Substitutions in a nanobody designed against a Burkholderiales MmcQ/YjbR family protein

The target was an MmcQ/YjbR family DNA-binding protein from Burkholderiales.

Target sequence: MNYAKLVAHCKTLPHVEWERKWSNTLAFMVSRKMFALFILDEKDKPTDLWCKVDDDVFLSYTGQPGIRPAPYLARAKWIAMAPQAMSDAMAREVLGRARDLIFSKLPKRTQRALLAQHA

Starting nanobody, numbered sequentially rather than by an antibody scheme: QVQLVESGGGLVQAGGSLRLSCAASGFSGSPVYMGWYRQAPGKQRELVAAIAPDGKLKYADFVEGRFTISRGNAKNTVYLQMNSLSVEDTAVYYCATYELDDDNVLREYWGQGTQVTVSS

Co-folded model of the target and the binder:
Amino acid sequence: MNYAKLVAHCKTLPHVEWERKWSNTLAFMVSRKMFALFILDEKDKPTDLWCKVDDDVFLSYTGQPGIRPAPYLARAKWIAMAPQAMSDAMAREVLGRARDLIFSKLPKRTQRALLAQHA
Amino acid sequence: QVQLVESGGGLVQAGGSLRLSCAASGFSGSPVYMGWYRQAPGKQRELVAAIAPDGKLKYADFVEGRFTISRGNAKNTVYLQMNSLSVEDTAVYYCATYELDDDNVLREYWGQGTQVTVSS
Repeated sequence: MNYAKLVAHCKTLPHVEWERKWSNTLAFMVSRKMFALFILDEKDKPTDLWCKVDDDVFLSYTGQPGIRPAPYLARAKWIAMAPQAMSDAMAREVLGRARDLIFSKLPKRTQRALLAQHA
Repeated sequence: QVQLVESGGGLVQAGGSLRLSCAASGFSGSPVYMGWYRQAPGKQRELVAAIAPDGKLKYADFVEGRFTISRGNAKNTVYLQMNSLSVEDTAVYYCATYELDDDNVLREYWGQGTQVTVSS
């Protein structure tokens, strides 16, 4: 996986906002709800990727090489992915699903309001 | 309810040392981030030291190796050991932490602060 390309990909997802937090983290959100985090090094380069997954596939992911429960977020069913965990294409699908999971949890009125706007 | 309680501030002579403590309680999970900030009169709040979400330690440049952040044995406790204090370190020191709630909303929590006064 190329984390820099995945950061750029997350910025193209519908209704996504992003924010640097905690001096070393780039957070991606929909309506202030987080779906992905990139951990940054001292040169602001991404070195780790944490994201939300479906609850029922969490254990299936964490059983794979290069994928582990995200620190502090395992109960929320977040995974952490090293560069070798999967291809860029697979990672784009996982991140798109993470965003969709969070969007789907928004109140229906909020979902309709967002869809009525251009991203 | 999440509460942060700072302690260990006070009056100290230049060159002296203080150890600040921050005890966090009321979390449903573990905090994603724990850090120390300070604010001197007439200045903006600035980062001093933090334990980042990946567990790495971060220090502001002005710390210059004089301060050390660490976790205590108790869950959700963080310390700031401050050595070689100077008058420029006089400020209110705040503990901050973040928790991701069940709705994936990041909740930010701050203590009320502890005063550090360094006399020449």

Binding was never measured; all structures and outcomes described here were computational predictions.

The first mutant, G to N at position 29 in CDR1, gave a large predicted gain over the starting design. The glycine had made no consistent contact, whereas the asparagine lightly touched target Y72, R75 and A76. Binder V32 also came to rest against target L73, and framework R71 against target Y72. Since its own contacts were light, N29 may have acted partly by settling the loop against this surface. It was carried forward in the running best.

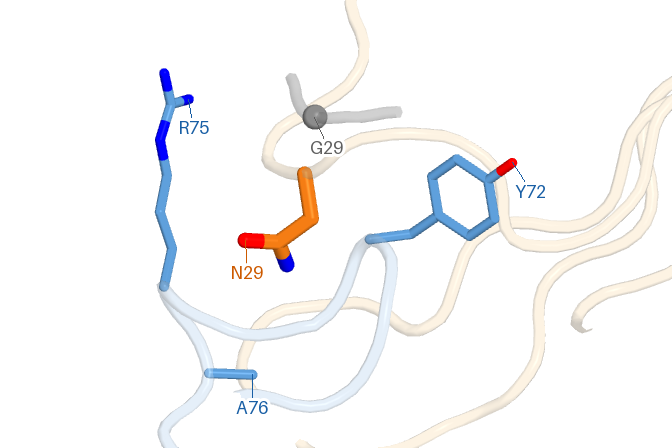
G to N at position 29 with target Y72, R75 and A76, showing the old side chain in gray, the new one in orange and target residues in blue. Throughout, dashed lines are the polar contacts of just the one model drawn; the text counts only contacts that most of the models share.

Combining S to N at position 28 with N to F at position 29, both in CDR1, produced a large predicted loss against the running best. Position 28 grazed target R75 before and after, but F29 gave up the light contacts with target Y72, R75 and A76. The bulky ring was therefore the likelier cause, although the substitutions were not separated. Neither was kept.

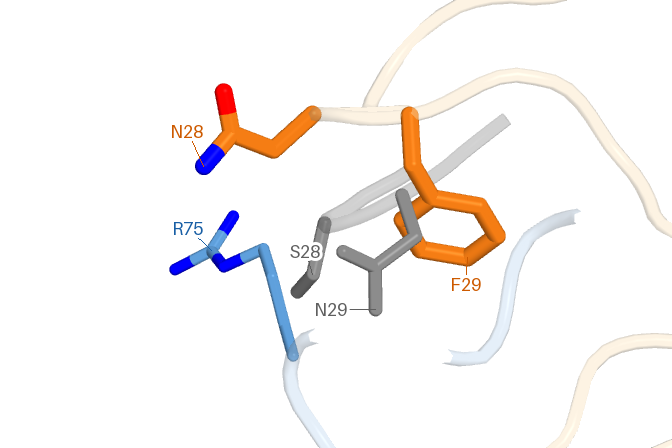
S to N at position 28 and N to F at position 29 with target R75, the old binder superposed on the new pose.

S to R at position 30 in CDR1, together with L to I at position 100 in CDR3, left the prediction essentially unchanged. R30 lay against target Y72 as the serine had, while I100 retained target M34 and L73 but not W78. Binder P53 gained a backbone hydrogen bond to target Y72, and binder V32, R71 and V105 lost their packing with target L73, Y72 and K33, respectively. These changes may have offset one another, and the pair was not adopted.

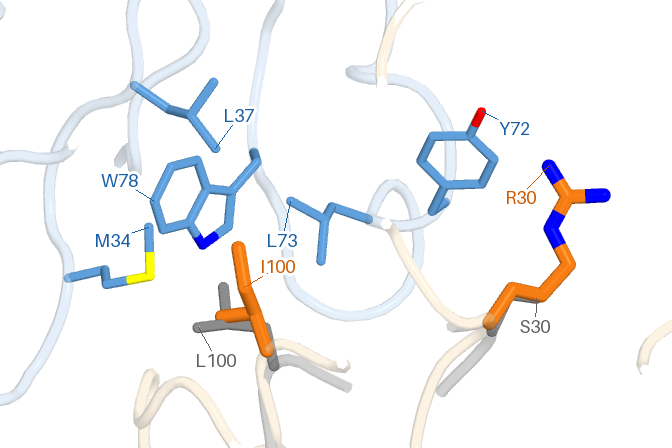
S to R at position 30 and L to I at position 100 with target M34, L37, Y72, L73 and W78.

L to T at position 57 in CDR2 caused a large predicted loss. The leucine had no persistent contact with the target, yet the mutant could not be placed with confidence, so the contacts did not explain the result. One possibility was that L57 supported the shape of CDR2 in a way that a smaller, more polar residue could not. The leucine stayed.

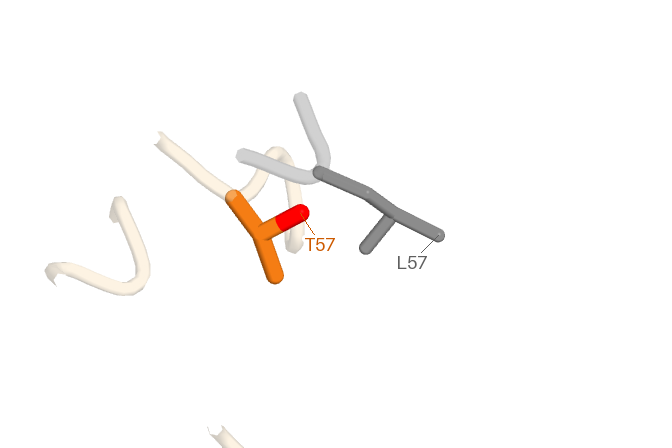
L to T at position 57, with no target residue near enough to be drawn.

For N to G at position 104 in CDR3, the outcome was a large predicted loss. The asparagine had formed a backbone-to-backbone hydrogen bond with target M34, hydrogen-bonded to target W78 and rested against target I102. Glycine preserved only the backbone bond, and binder L106 lost its packing with target K21. New contacts from binder D102 to target A76 and K105, and a salt bridge from binder D103 to target K105, did not compensate. The amide side chain probably helped fix the loop in place, and N104 was retained.

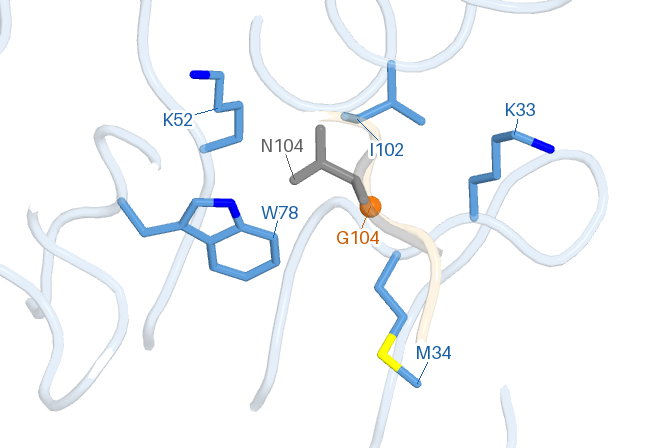
N to G at position 104 with target K33, M34, K52, W78 and I102.

A mutant carrying S to N at position 30 and Y to L at position 33, both in CDR1, showed a large predicted loss. In the running best, S30 lay against target Y72 and Y33 against target W22; the mutant yielded no reliable arrangement from which to read new contacts. Removing an aromatic partner of the tryptophan was a plausible cause, but its effect could not be distinguished from that of N30. Both substitutions were dropped.

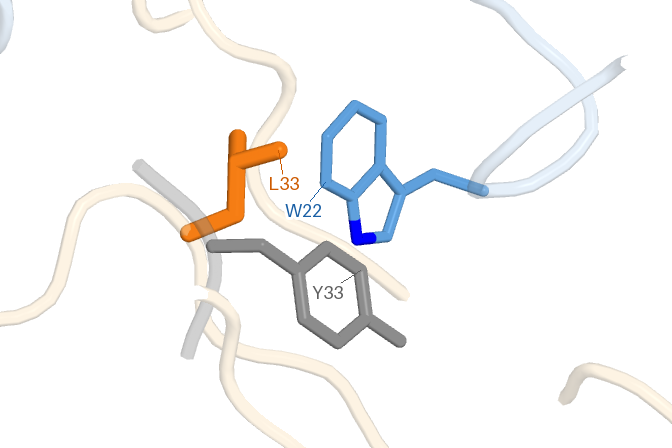
Y to L at position 33 with target W22.

S to G at position 30 in CDR1, paired with K to D at position 58 in CDR2, brought a predicted gain. The lysine had only skimmed target S23 and N24, whereas the aspartate formed a hydrogen bond to S23. G30 kept just a light touch on target Y72, where serine had packed, and binder V105 loosened its contact with target K33. A short hydrogen-bond acceptor may have suited the serine hydroxyl of the target, and glycine may have eased the CDR1 backbone, but neither effect was isolated. Both substitutions joined N29 in the running best.

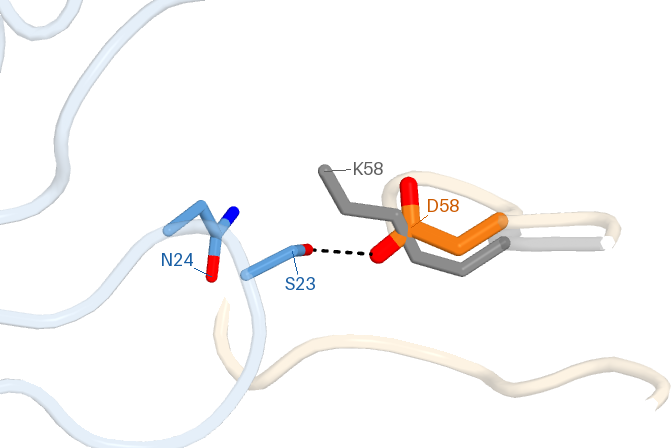
K to D at position 58 with target S23 and N24.

S to T at position 28 in CDR1 was approximately neutral relative to this new running best. The serine had made a backbone hydrogen bond to target R75, while the threonine only brushed that residue. This suggested that the bond contributed little, at least when the side chain remained small and polar. S28 was left in place.

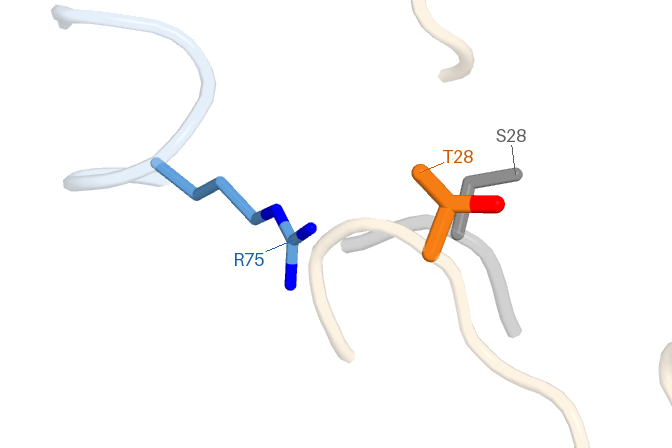
S to T at position 28 with target R75.

With D to Q at position 103 in CDR3 came a large predicted loss. The backbone hydrogen bond at this position moved from target K33 to target K105, and the nanobody shifted on the target. Binder Y33 gained a hydrogen bond to target W22, and binder L47 and L100 settled against target W22 and A76, respectively. However, binder S28 lost its bond to target R75, and binder D54 lost both a hydrogen bond to target N24 and its packing with target I39. The aspartate, which was kept, appeared to favor an orientation that served all three loops.

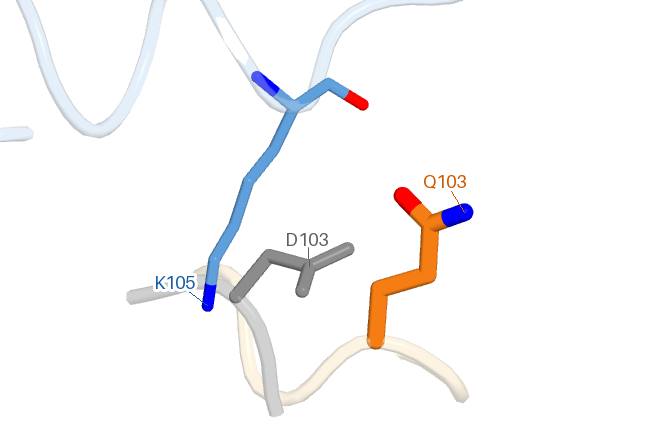
D to Q at position 103 with target K105, the old binder superposed on the new pose.

N to F at position 29 in CDR1 and N to I at position 104 in CDR3 together led to a large predicted loss. No dependable placement of the mutant emerged. N29 had bordered target Y72, R75 and A76, and N104 had engaged target M34, W78 and I102. An isoleucine side chain could not reproduce the hydrogen bond to W78, but F29 had also appeared in an earlier unfavorable pair, so either substitution might have been responsible. Both asparagines remained.

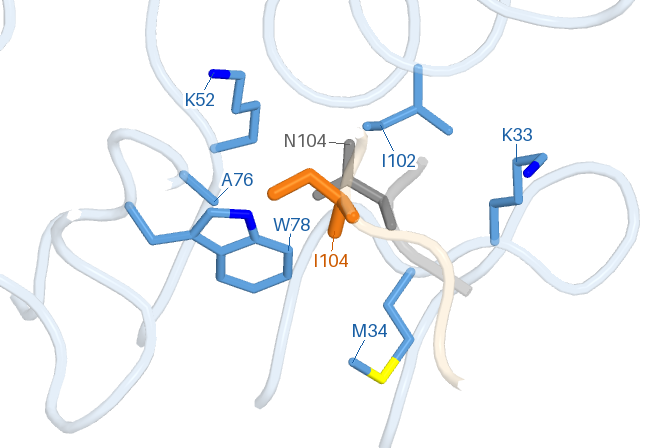
N to I at position 104 with target K33, M34, K52, A76, W78 and I102.

N to G at position 104, now made in the running best containing G30 and D58, resulted in a predicted loss. Glycine again held the backbone bond with target M34 while giving up target W78 and I102. Binder D102 and D103 engaged target K105, and binder V105 moved against target K33, but D103 lost its backbone bond to K33. Losses in two backgrounds supported a role for the asparagine side chain, and the substitution was discarded.

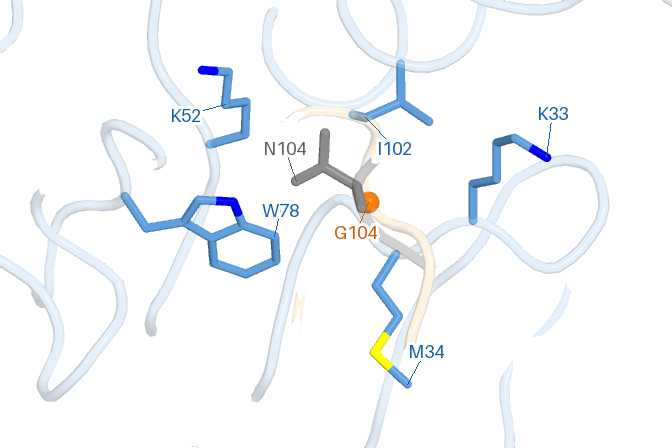
N to G at position 104, shown among target K33, M34, K52, W78 and I102.

Changing V to Q at position 105 in CDR3 gave a predicted loss. Both residues made only glancing contact with target R32 and K33, so the contacts offered no explanation. The β-branched valine may have favored an extended backbone between binder N104 and L106, and it was retained.

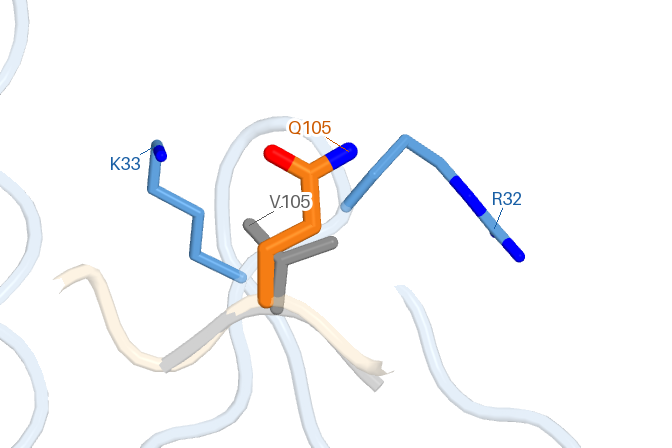
V to Q at position 105 with target R32 and K33.

On its own, L to I at position 100 in CDR3 made no appreciable difference to the prediction. Isoleucine nestled against target M34, L73 and W78 just as leucine had. This hydrophobic patch seemed to accept either branching pattern in an aliphatic side chain of this size, consistent with the earlier double mutant. The running best kept L100.

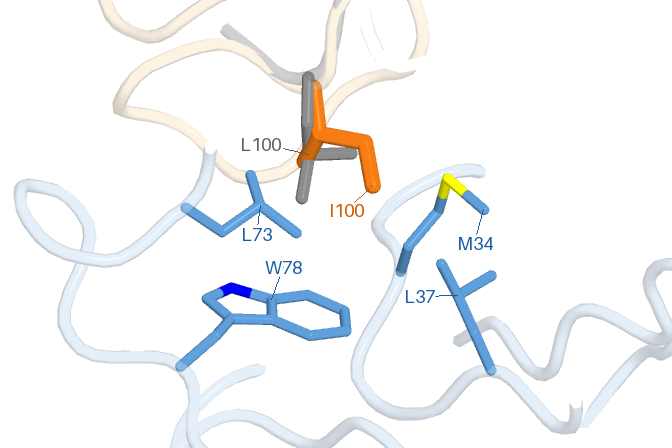
L to I at position 100 with target M34, L37, L73 and W78.

The mutant with V to W at position 32 in CDR1 suffered a large predicted loss. Valine had sat against target Y72 and L73. Tryptophan reached target W22, M34, L37, W50 and Y72 but no longer L73, while binder V105 regained packing with target K33. The broader contact thus brought no benefit, perhaps because the indole crowded a surface already used by binder Y33, P53 and L100. V32 was preserved.

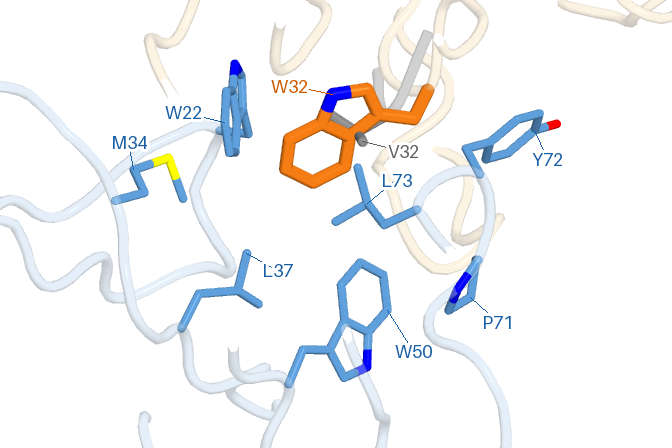
V to W at position 32 with target W22, M34, L37, W50, P71, Y72 and L73.

D to Y at position 103 in CDR3 registered as a predicted loss. The backbone hydrogen bond to target K33 survived, so no broken contact accounted for it. Both tyrosine and the earlier glutamine removed a negative charge near target K33 and K105, which suggested an electrostatic preference for aspartate. The substitution was not carried forward.

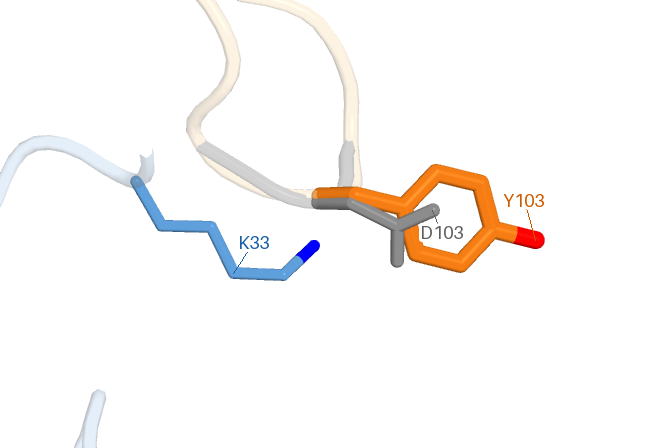
D to Y at position 103 with target K33.

Introducing S to W at position 28 and N to D at position 29, both in CDR1, yielded a large predicted loss. W28 lacked the backbone hydrogen bond to target R75 and found no lasting contact of its own. D29 pressed against target Y72 and R75 and formed a salt bridge with the arginine, but binder V32 lost its packing with target L73. Either the bulky tryptophan or the new charge pairing could have displaced the loop, and the pair was rejected.

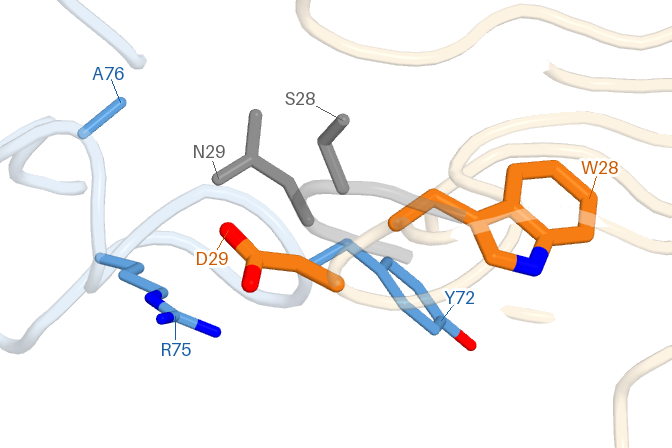
S to W at position 28 and N to D at position 29 with target Y72, R75 and A76.

The best design overall combined G to N at position 29, S to G at position 30 and K to D at position 58. It represented a large predicted gain over the start, and its interface was modelled with confidence.

Final nanobody sequence: QVQLVESGGGLVQAGGSLRLSCAASGFSNGPVYMGWYRQAPGKQRELVAAIAPDGKLDYADFVEGRFTISRGNAKNTVYLQMNSLSVEDTAVYYCATYELDDDNVLREYWGQGTQVTVSS

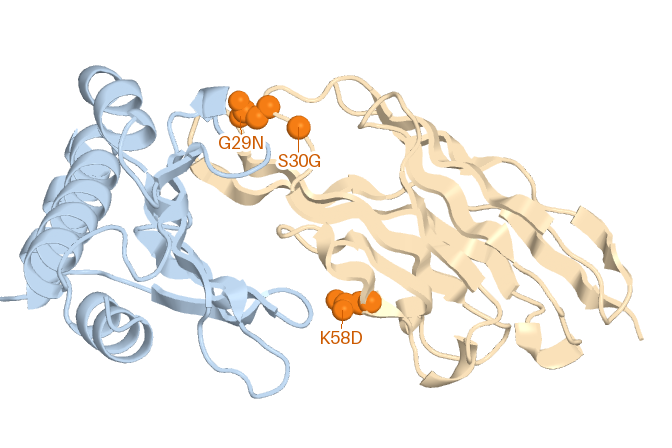
The whole final complex, with the target in pale blue, the binder in pale orange and the side chains that differ from the start as orange spheres.

Taken together, the predictions favored a binder that covered the target's aromatic and hydrophobic surface with closely fitting side chains. Binder Y33, P53, Y98 and L106 surrounded target W22, and either leucine or isoleucine at position 100 suited target M34, L73 and W78. A compact valine at position 32 fitted target Y72 and L73, with framework R71 also holding Y72. Binder P53, D54, R71, Y98 and L106 were never varied, so their roles rested on modelled contacts alone.

Around this core, the predictions favored short polar residues. Binder N104 linked target M34, W78 and I102, D103 lay by target K33, and N29 bordered target Y72, R75 and A76, beside a serine or threonine at position 28. Binder D54 and D58 hydrogen-bonded to target N24 and S23, respectively, although D58 was assessed only together with G30.

The predictions argued against tryptophan at position 32, removing the side chain at 104 and replacing the acid at 103. On the evidence of double mutants only, they also disfavored large aromatics at 28 or 29 and leucine at 33. Binder L57 and V105 were better left alone despite little or no direct contact, and extra packing or a new salt bridge did not by itself signal a predicted gain.